# Designing an antibody against a RelE/ParE family toxin

This site mixes greasy and aromatic side chains with charged groups and an exposed stretch of backbone. A binder must cover the nonpolar surface while supplying partners for the polar groups it shields from water. The target is a type II toxin-antitoxin system RelE/ParE family toxin from Gammaproteobacteria, and the binder is an antibody Fv.

Target sequence: MSNDDTEYTFKPVNAQALKALRSLPEWVQVAFVHALDSVFYGVDPGMPIVHLTSIGPGVVELKINGRPAYRCVYRSKAPGQVDLLHAFVKTCQGPDKKNMATATSRYKLL

Starting design: VH: QITLKESGPTLVKPTQTLTLTCTVSGFSLTSSIVNWIRQPPGKALEWLGVISFNGAKKYNAAFMSRLTITKDNSKNQVVLTMNNMDPVDTATYYCARRGLEFFGFVLDYWGQGTLVTVSS VL: DIQMTQSPSSLSASVGDRVTITCKASQDIVNMLAWYQQKPGKAPKLLIYDADERFTGVPDRFSGSGYGTDFTFTISSLQPEDIATYFCQQGLRLSATFGQGTKLEIK

Here is the predicted structure of the unmutated complex.
Amino acid sequence: MSNDDTEYTFKPVNAQALKALRSLPEWVQVAFVHALDSVFYGVDPGMPIVHLTSIGPGVVELKINGRPAYRCVYRSKAPGQVDLLHAFVKTCQGPDKKNMATATSRYKLL
Amino acid sequence: QITLKESGPTLVKPTQTLTLTCTVSGFSLTSSIVNWIRQPPGKALEWLGVISFNGAKKYNAAFMSRLTITKDNSKNQVVLTMNNMDPVDTATYYCARRGLEFFGFVLDYWGQGTLVTVSS
Amino acid sequence: DIQMTQSPSSLSASVGDRVTITCKASQDIVNMLAWYQQKPGKAPKLLIYDADERFTGVPDRFSGSGYGTDFTFTISSLQPEDIATYFCQQGLRLSATFGQGTKLEIK
Repeated sequence: MSNDDTEYTFKPVNAQALKALRSLPEWVQVAFVHALDSVFYGVDPGMPIVHLTSIGPGVVELKINGRPAYRCVYRSKAPGQVDLLHAFVKTCQGPDKKNMATATSRYKLL
Repeated sequence: QITLKESGPTLVKPTQTLTLTCTVSGFSLTSSIVNWIRQPPGKALEWLGVISFNGAKKYNAAFMSRLTITKDNSKNQVVLTMNNMDPVDTATYYCARRGLEFFGFVLDYWGQGTLVTVSS
Repeated sequence: DIQMTQSPSSLSASVGDRVTITCKASQDIVNMLAWYQQKPGKAPKLLIYDADERFTGVPDRFSGSGYGTDFTFTISSLQPEDIATYFCQQGLRLSATFGQGTKLEIK
């Protein structure tokens, strides 16, 4: 039986997901990493969210509202696991088809 | 400027409890994440555990039965307590900060380390 | 555990030489790899994160590359002040693991 602390992972699904997060303003990156770190430890992310169940179980969108607004999409099945899928500037009112398609395609790489 | 410094005893007898204090400066423990790492002589570094900005903690499974990490935000101190010390626990002990600017578990600032010898 | 195998364990080179150190992960770590420099009796210093990104203030003679399991650290032109031990670290898992280090000396 594995006493598997190796289940404690905090990773991007690929390099492009990480590049997407790093393309945002530094204060946005810090805010999202802070929220993702909270999720990792089983604590409320401390910002508005939306569950993206159409992409898959455990997929969540973090929201920083404002002008501009920012979004970060991750998948977590349990505390101690975070997979970064996407991050972006919200430039559309209503559904963001391009960014949701990106998050969906990266979810399939899990 | 960001600094971390480990302090505590340099000699501990087998079965005793080790207590090390990491004193930080140039950043706040309420917005930072501090790790403890050790290096036995001639061996690779070993991660011991972490305490996050909100007080959440995780330990290396190999040590979790005898390891406690706590902090006092107002004193800028993170404390490592390790019970039932054994000669194999002889190592240099470090505290190190994980920056929130980094997505992964990157340790951007380290203390100088303190050598702890466990012997009769 | 993700094991990090670093080579060589020691290296002797002349000032001006190109120096290369490798690090292999036992499983895919994407690009979650950091490199550190540690001089005797001193704190480790972060040089490279995300496999190829230089940390603030790090001279451009230091570089990194790699993805997945195979990673390389390079000093393009060795300087006298670069005498140190260099080690890699996977930053994908909370239980961070480190290479054993490469002791670099000047001939």

All structures and binding outcomes here are computed predictions, not laboratory findings. Numbering is sequential along each chain, and residues without a heavy-chain or light-chain label belong to the target. Each variant is made from, and compared with, the incumbent: the best design so far.

1. Heavy-chain S52 and A56 both rest against target Y41. Is heavy-chain S52F+A56V a gain or a loss for binding? A predicted loss, so the starting design stays. Both new side chains still meet Y41, but light-chain contacts with target T9 and F40 disappear. The added bulk may nudge the antibody out of position.

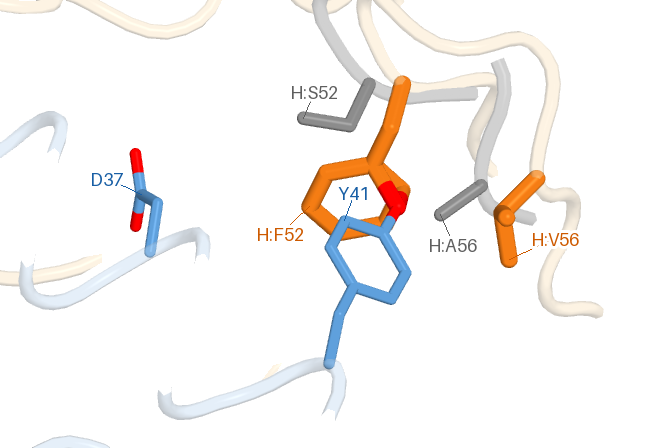
Heavy-chain S52F+A56V beside target D37 and Y41, with old side chains gray, new ones orange and target residues blue. The close-ups each come from a single predicted structure, whose polar contacts are dashed; the discussion ignores those that don't recur across predictions.

2. Heavy-chain I33 grazes target D37, and light-chain V30 lies against target N14. Does heavy-chain I33R + light-chain V30F make binding tighter, looser or the same? Looser, as modelled. The arginine forms a salt bridge with D37, but the phenylalanine makes only glancing contacts. Light-chain L94 also loses its backbone hydrogen bond to target Y8, which may outweigh the new bridge.

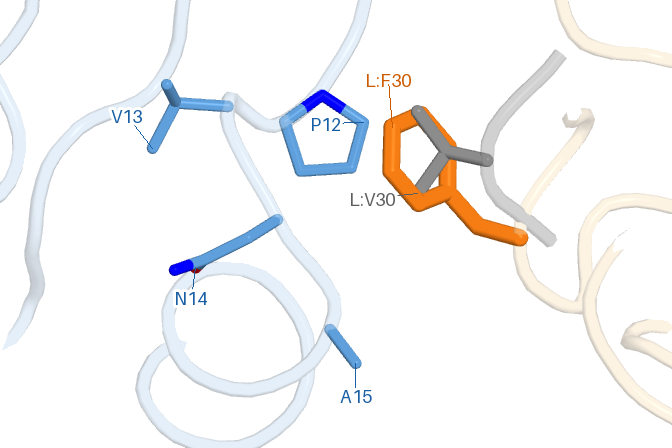
Light-chain V30F with target P12, V13, N14 and A15.

3. Heavy-chain F53 covers target H34 and D37, heavy-chain N54 brushes target V43, and light-chain D50 pairs with target R22. Does heavy-chain F53Y+N54L + light-chain D50L hold the target more firmly? No, far less firmly, by prediction. The tyrosine hydrogen-bonds to target S38 and heavy-chain L54 settles against V43, but light-chain L50 cannot form a salt bridge, plausibly the greater cost.

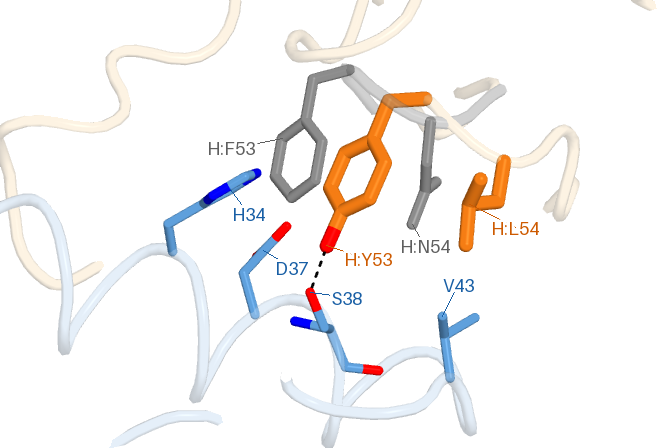
Heavy-chain F53Y+N54L with target H34, D37, S38 and V43.

4. Heavy-chain E101 sits near the like charge of target E26, while light-chain L94 contacts target Y8 and F40. Keep or toss heavy-chain E101R + light-chain L94F? Toss; computed binding worsens. The arginine makes a salt bridge with E26, and the phenylalanine meets target D5 and Y8. However, the light chain's backbone hydrogen bonds to target Y8 and F10 vanish, perhaps because the ring displaces its loop.

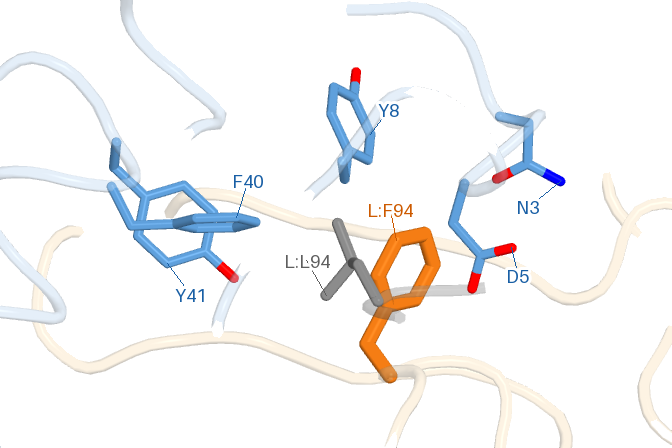
Light-chain L94F with target N3, D5, Y8, F40 and Y41.

5. Heavy-chain R98 forms a salt bridge with target D37, which heavy-chain I33 only skims. What does heavy-chain I33R+R98H do to binding? It weakens it in the model. The new arginine takes over the bridge, the histidine finds no lasting contact, and a backbone bond to target F10 is lost. Where the positive charge comes from seems to matter.

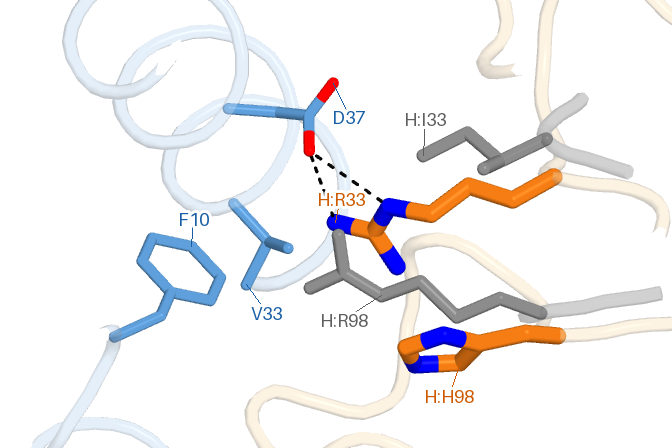
Heavy-chain I33R+R98H with target F10, V33 and D37.

6. Heavy-chain S52 touches target Y41, heavy-chain F105 lies against target F10 and F40, and light-chain D50 pairs with target R22. Is heavy-chain S52R+F105L + light-chain D50N likely to strengthen binding? No, it is predicted to weaken it greatly. The complex cannot be placed reliably, so crowding, reduced aromatic contact and the missing negative charge are only possible causes.

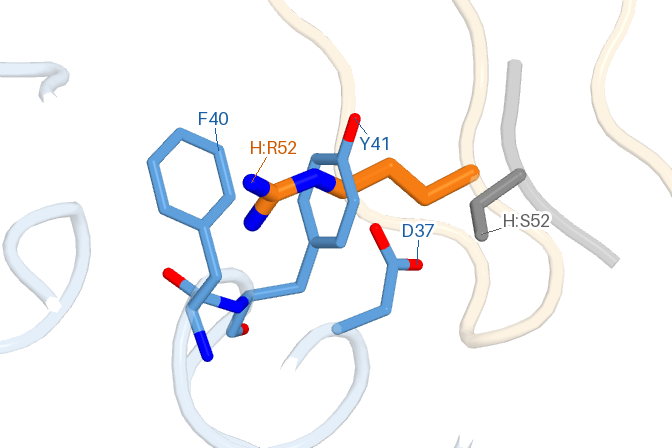
Heavy-chain S52R, laid onto the earlier design's pose, with target D37, F40 and Y41.

7. Heavy-chain E101 neighbors target E26, while light-chain R93 touches target T6 and T9 and hydrogen-bonds to the T6 backbone. Is heavy-chain E101W + light-chain R93Y a gain or a loss? A computed loss. The tryptophan covers target E26 and V30, and the tyrosine still meets T6 and T9. It lacks the hydrogen bond, however, which may contribute.

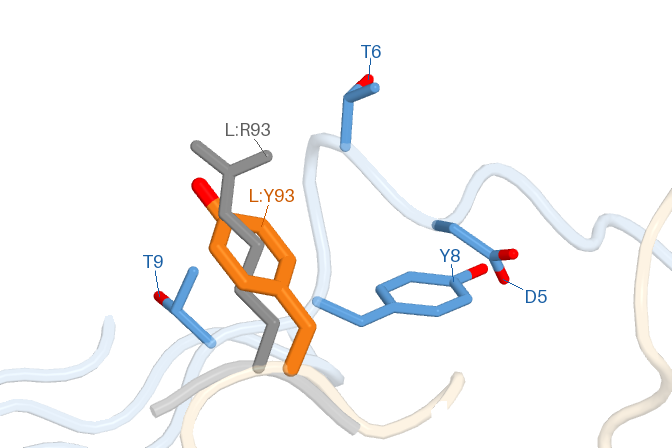
Light-chain R93Y with target D5, T6, Y8 and T9.

8. Heavy-chain S52 meets target Y41, heavy-chain F105 meets target F10 and F40, and light-chain V30 meets target N14. What is the verdict on heavy-chain S52W+F105V + light-chain V30N: tighter, looser or the same? Far looser, by prediction. No trustworthy arrangement emerges to explain it, though tryptophan may crowd Y41 while valine leaves a gap between the target's rings.

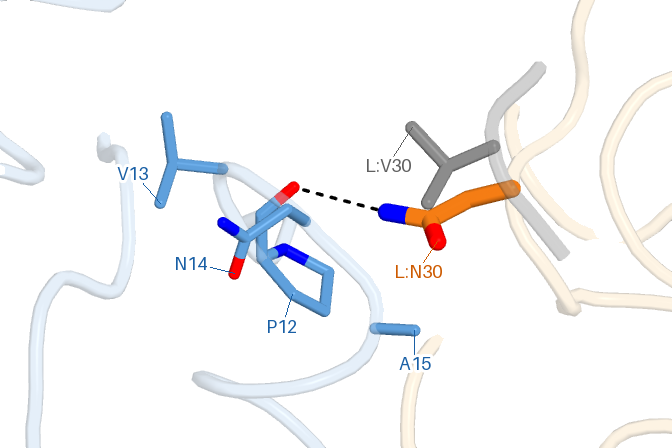
Light-chain V30N with target P12, V13, N14 and A15.

9. Heavy-chain F103 nestles among target F10, K11, P12, L18, L36 and L84, and light-chain N31 grazes L18. Does heavy-chain F103Y + light-chain N31Y bind more firmly than the incumbent? No, much less firmly in the model. Light-chain Y31 rests on target A15 and L18. Heavy-chain Y103 hydrogen-bonds to target Q29 but leaves K11, P12, L36 and L84, suggesting that its hydroxyl suits this greasy pocket poorly.

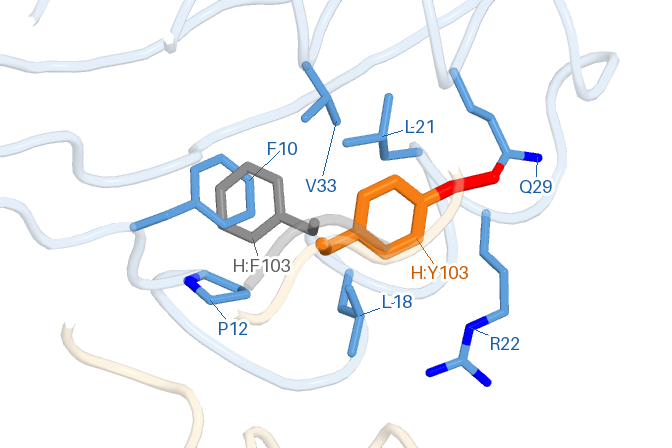
Heavy-chain F103Y with target F10, P12, L18, L21, R22, Q29 and V33.

10. Heavy-chain K58 lies along target Y8 and Y41, and heavy-chain R98 pairs with target D37. Keep or toss heavy-chain K58W+R98W? Toss; predicted binding worsens sharply. The new contacts are uncertain, but tryptophan cannot replace a salt bridge, and rigid rings may not fit where flexible side chains do.

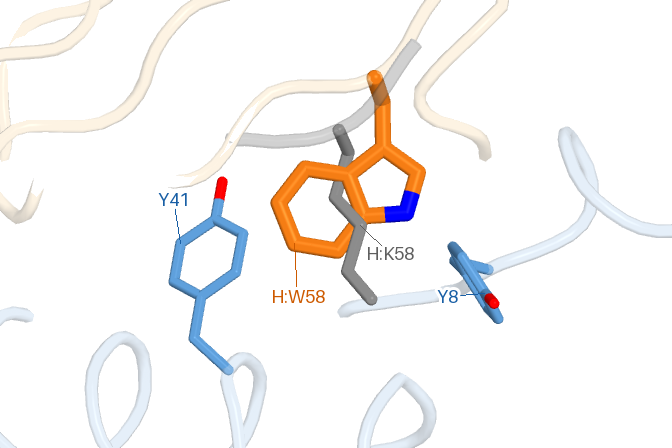
Heavy-chain K58W with target Y8 and Y41.

11. Heavy-chain I33 skims target D37, light-chain V30 contacts target N14, and light-chain S95 brushes target D5. What does heavy-chain I33K + light-chain V30F+S95H do to binding? It greatly weakens modelled binding. The lysine bridges to D37, but both new rings hardly engage the target. Light-chain L92 loses its backbone bond to target F10, a likely part of the cost.

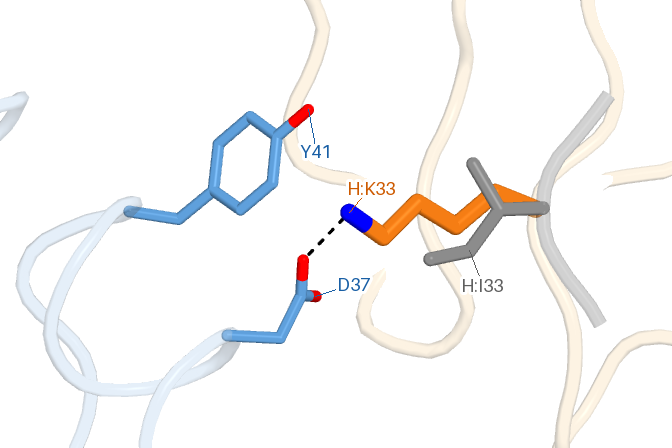
Heavy-chain I33K with target D37 and Y41.

12. Heavy-chain R98 balances the charge of target D37, and light-chain V30 rests on target N14. Is heavy-chain R98L + light-chain V30A likely to strengthen binding? No, much weaker binding is expected. There is no dependable structure to inspect, but leucine would presumably leave D37 without its charged partner.

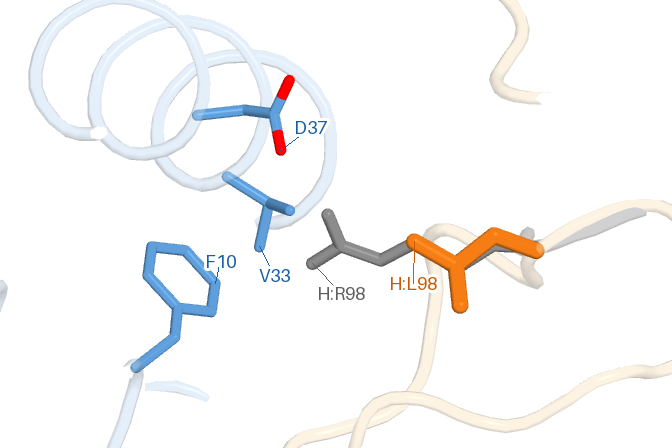
Heavy-chain R98L, laid onto the earlier design's pose, with target F10, V33 and D37.

13. Light-chain E53 forms a salt bridge with target R22, light-chain G91 grazes target F10, and light-chain R93 holds target T6 and T9. Is light-chain E53D+G91W+R93H a gain or a loss? A large predicted loss. The shorter aspartate lets go of R22, the tryptophan merely brushes target L18, and the histidine meets target E7 and T9. Hydrogen bonds to the T6 and F10 backbones disappear, possibly because the loop distorts.

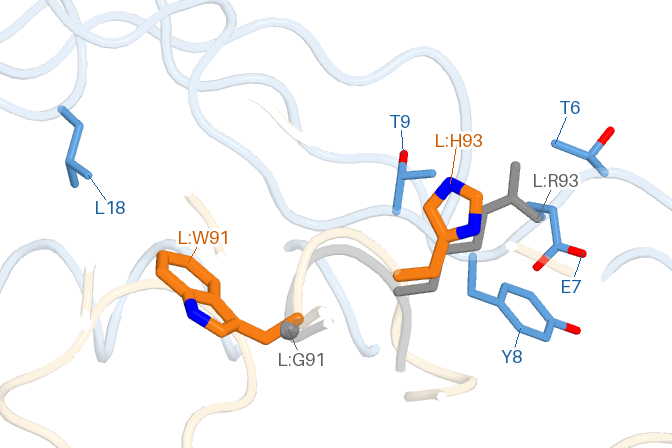
Light-chain G91W+R93H with target T6, E7, Y8, T9 and L18.

14. Heavy-chain L100 touches target H34, while light-chain R93 contacts target T6 and T9. Does heavy-chain L100F + light-chain R93Q make binding tighter, looser or the same? Tighter, by prediction, and this variant becomes the incumbent. The phenylalanine spreads across target V33, H34 and D37, and the glutamine hydrogen-bonds to target E7. Broader helix coverage with no losses elsewhere may explain the gain, though neither change is tested alone.

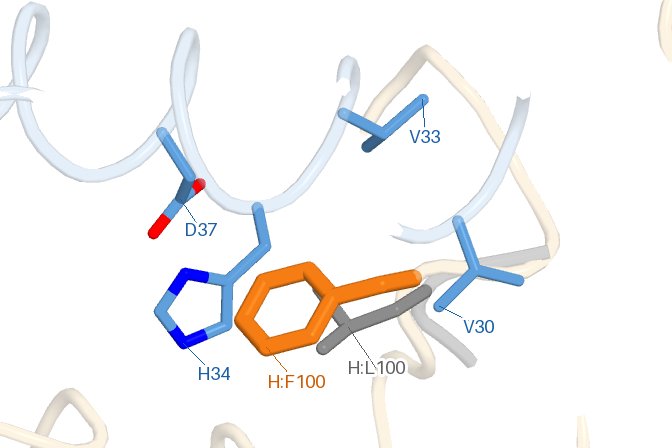
Heavy-chain L100F with target V30, V33, H34 and D37.

15. Heavy-chain S32 has no stable target contact, heavy-chain I33 skims target D37 and Y41, and heavy-chain A56 rests on Y41. Does heavy-chain S32V+I33N+A56V hold the target more firmly than the incumbent does? Yes, more firmly as modelled, and all three changes are kept. Heavy-chain V32 remains unengaged, heavy-chain V56 stays on Y41, and contacts with target S38 and E7 lapse. The asparagine hydrogen-bonds to D37, a plausible benefit that cannot be separated from the other changes.

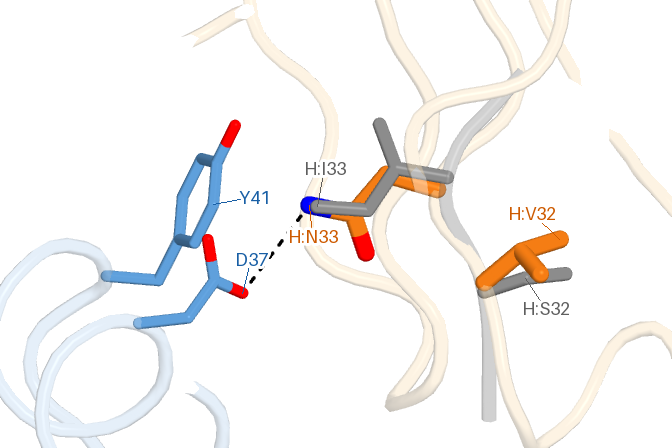
Heavy-chain S32V+I33N with target D37 and Y41.

The best design carries heavy-chain S32V+I33N+A56V+L100F and light-chain R93Q, and is predicted to bind far better than the starting design.

Final design: VH: QITLKESGPTLVKPTQTLTLTCTVSGFSLTSVNVNWIRQPPGKALEWLGVISFNGVKKYNAAFMSRLTITKDNSKNQVVLTMNNMDPVDTATYYCARRGFEFFGFVLDYWGQGTLVTVSS VL: DIQMTQSPSSLSASVGDRVTITCKASQDIVNMLAWYQQKPGKAPKLLIYDADERFTGVPDRFSGSGYGTDFTFTISSLQPEDIATYFCQQGLQLSATFGQGTKLEIK

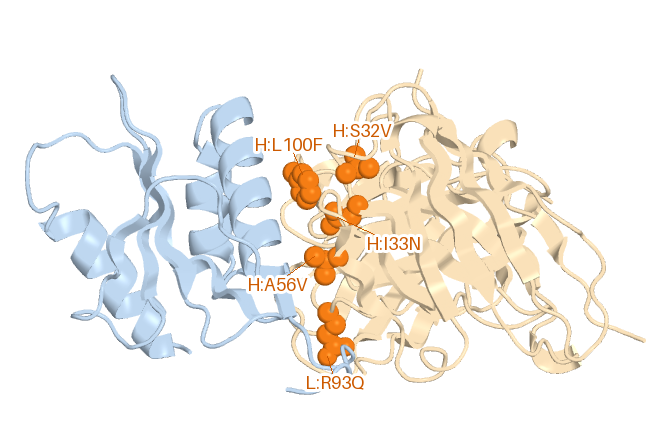
The final complex, with the target pale blue, the binder pale orange and side chains that differ from the start as orange spheres.

What does this target want from a binder? The predictions favor phenylalanines at the center: heavy-chain F103 in the pocket around target F10, L18 and L84, heavy-chain F105 against target F10 and F40, and heavy-chain F100 across the helix at target H34. Around target Y41, they favor compact heavy-chain S52 and V56 alongside flexible heavy-chain K58.

Among polar contacts, they favor heavy-chain R98 and neutral heavy-chain N33 at target D37, and acidic light-chain D50 and E53 at target R22. Light-chain L92 and L94 supply backbone hydrogen bonds to target F10 and Y8, while light-chain Q93 bonds to the target's T6 backbone in the final model.

The predictions discourage bulk at heavy-chain 52, positive charge at heavy-chain 33, tyrosine at heavy-chain 103, and replacement of heavy-chain R98 or F105 or light-chain V30 or D50. Each of these comes with other changes, so individual blame is uncertain. Above all, they favor adding contacts while keeping the existing salt bridges and backbone pairing intact.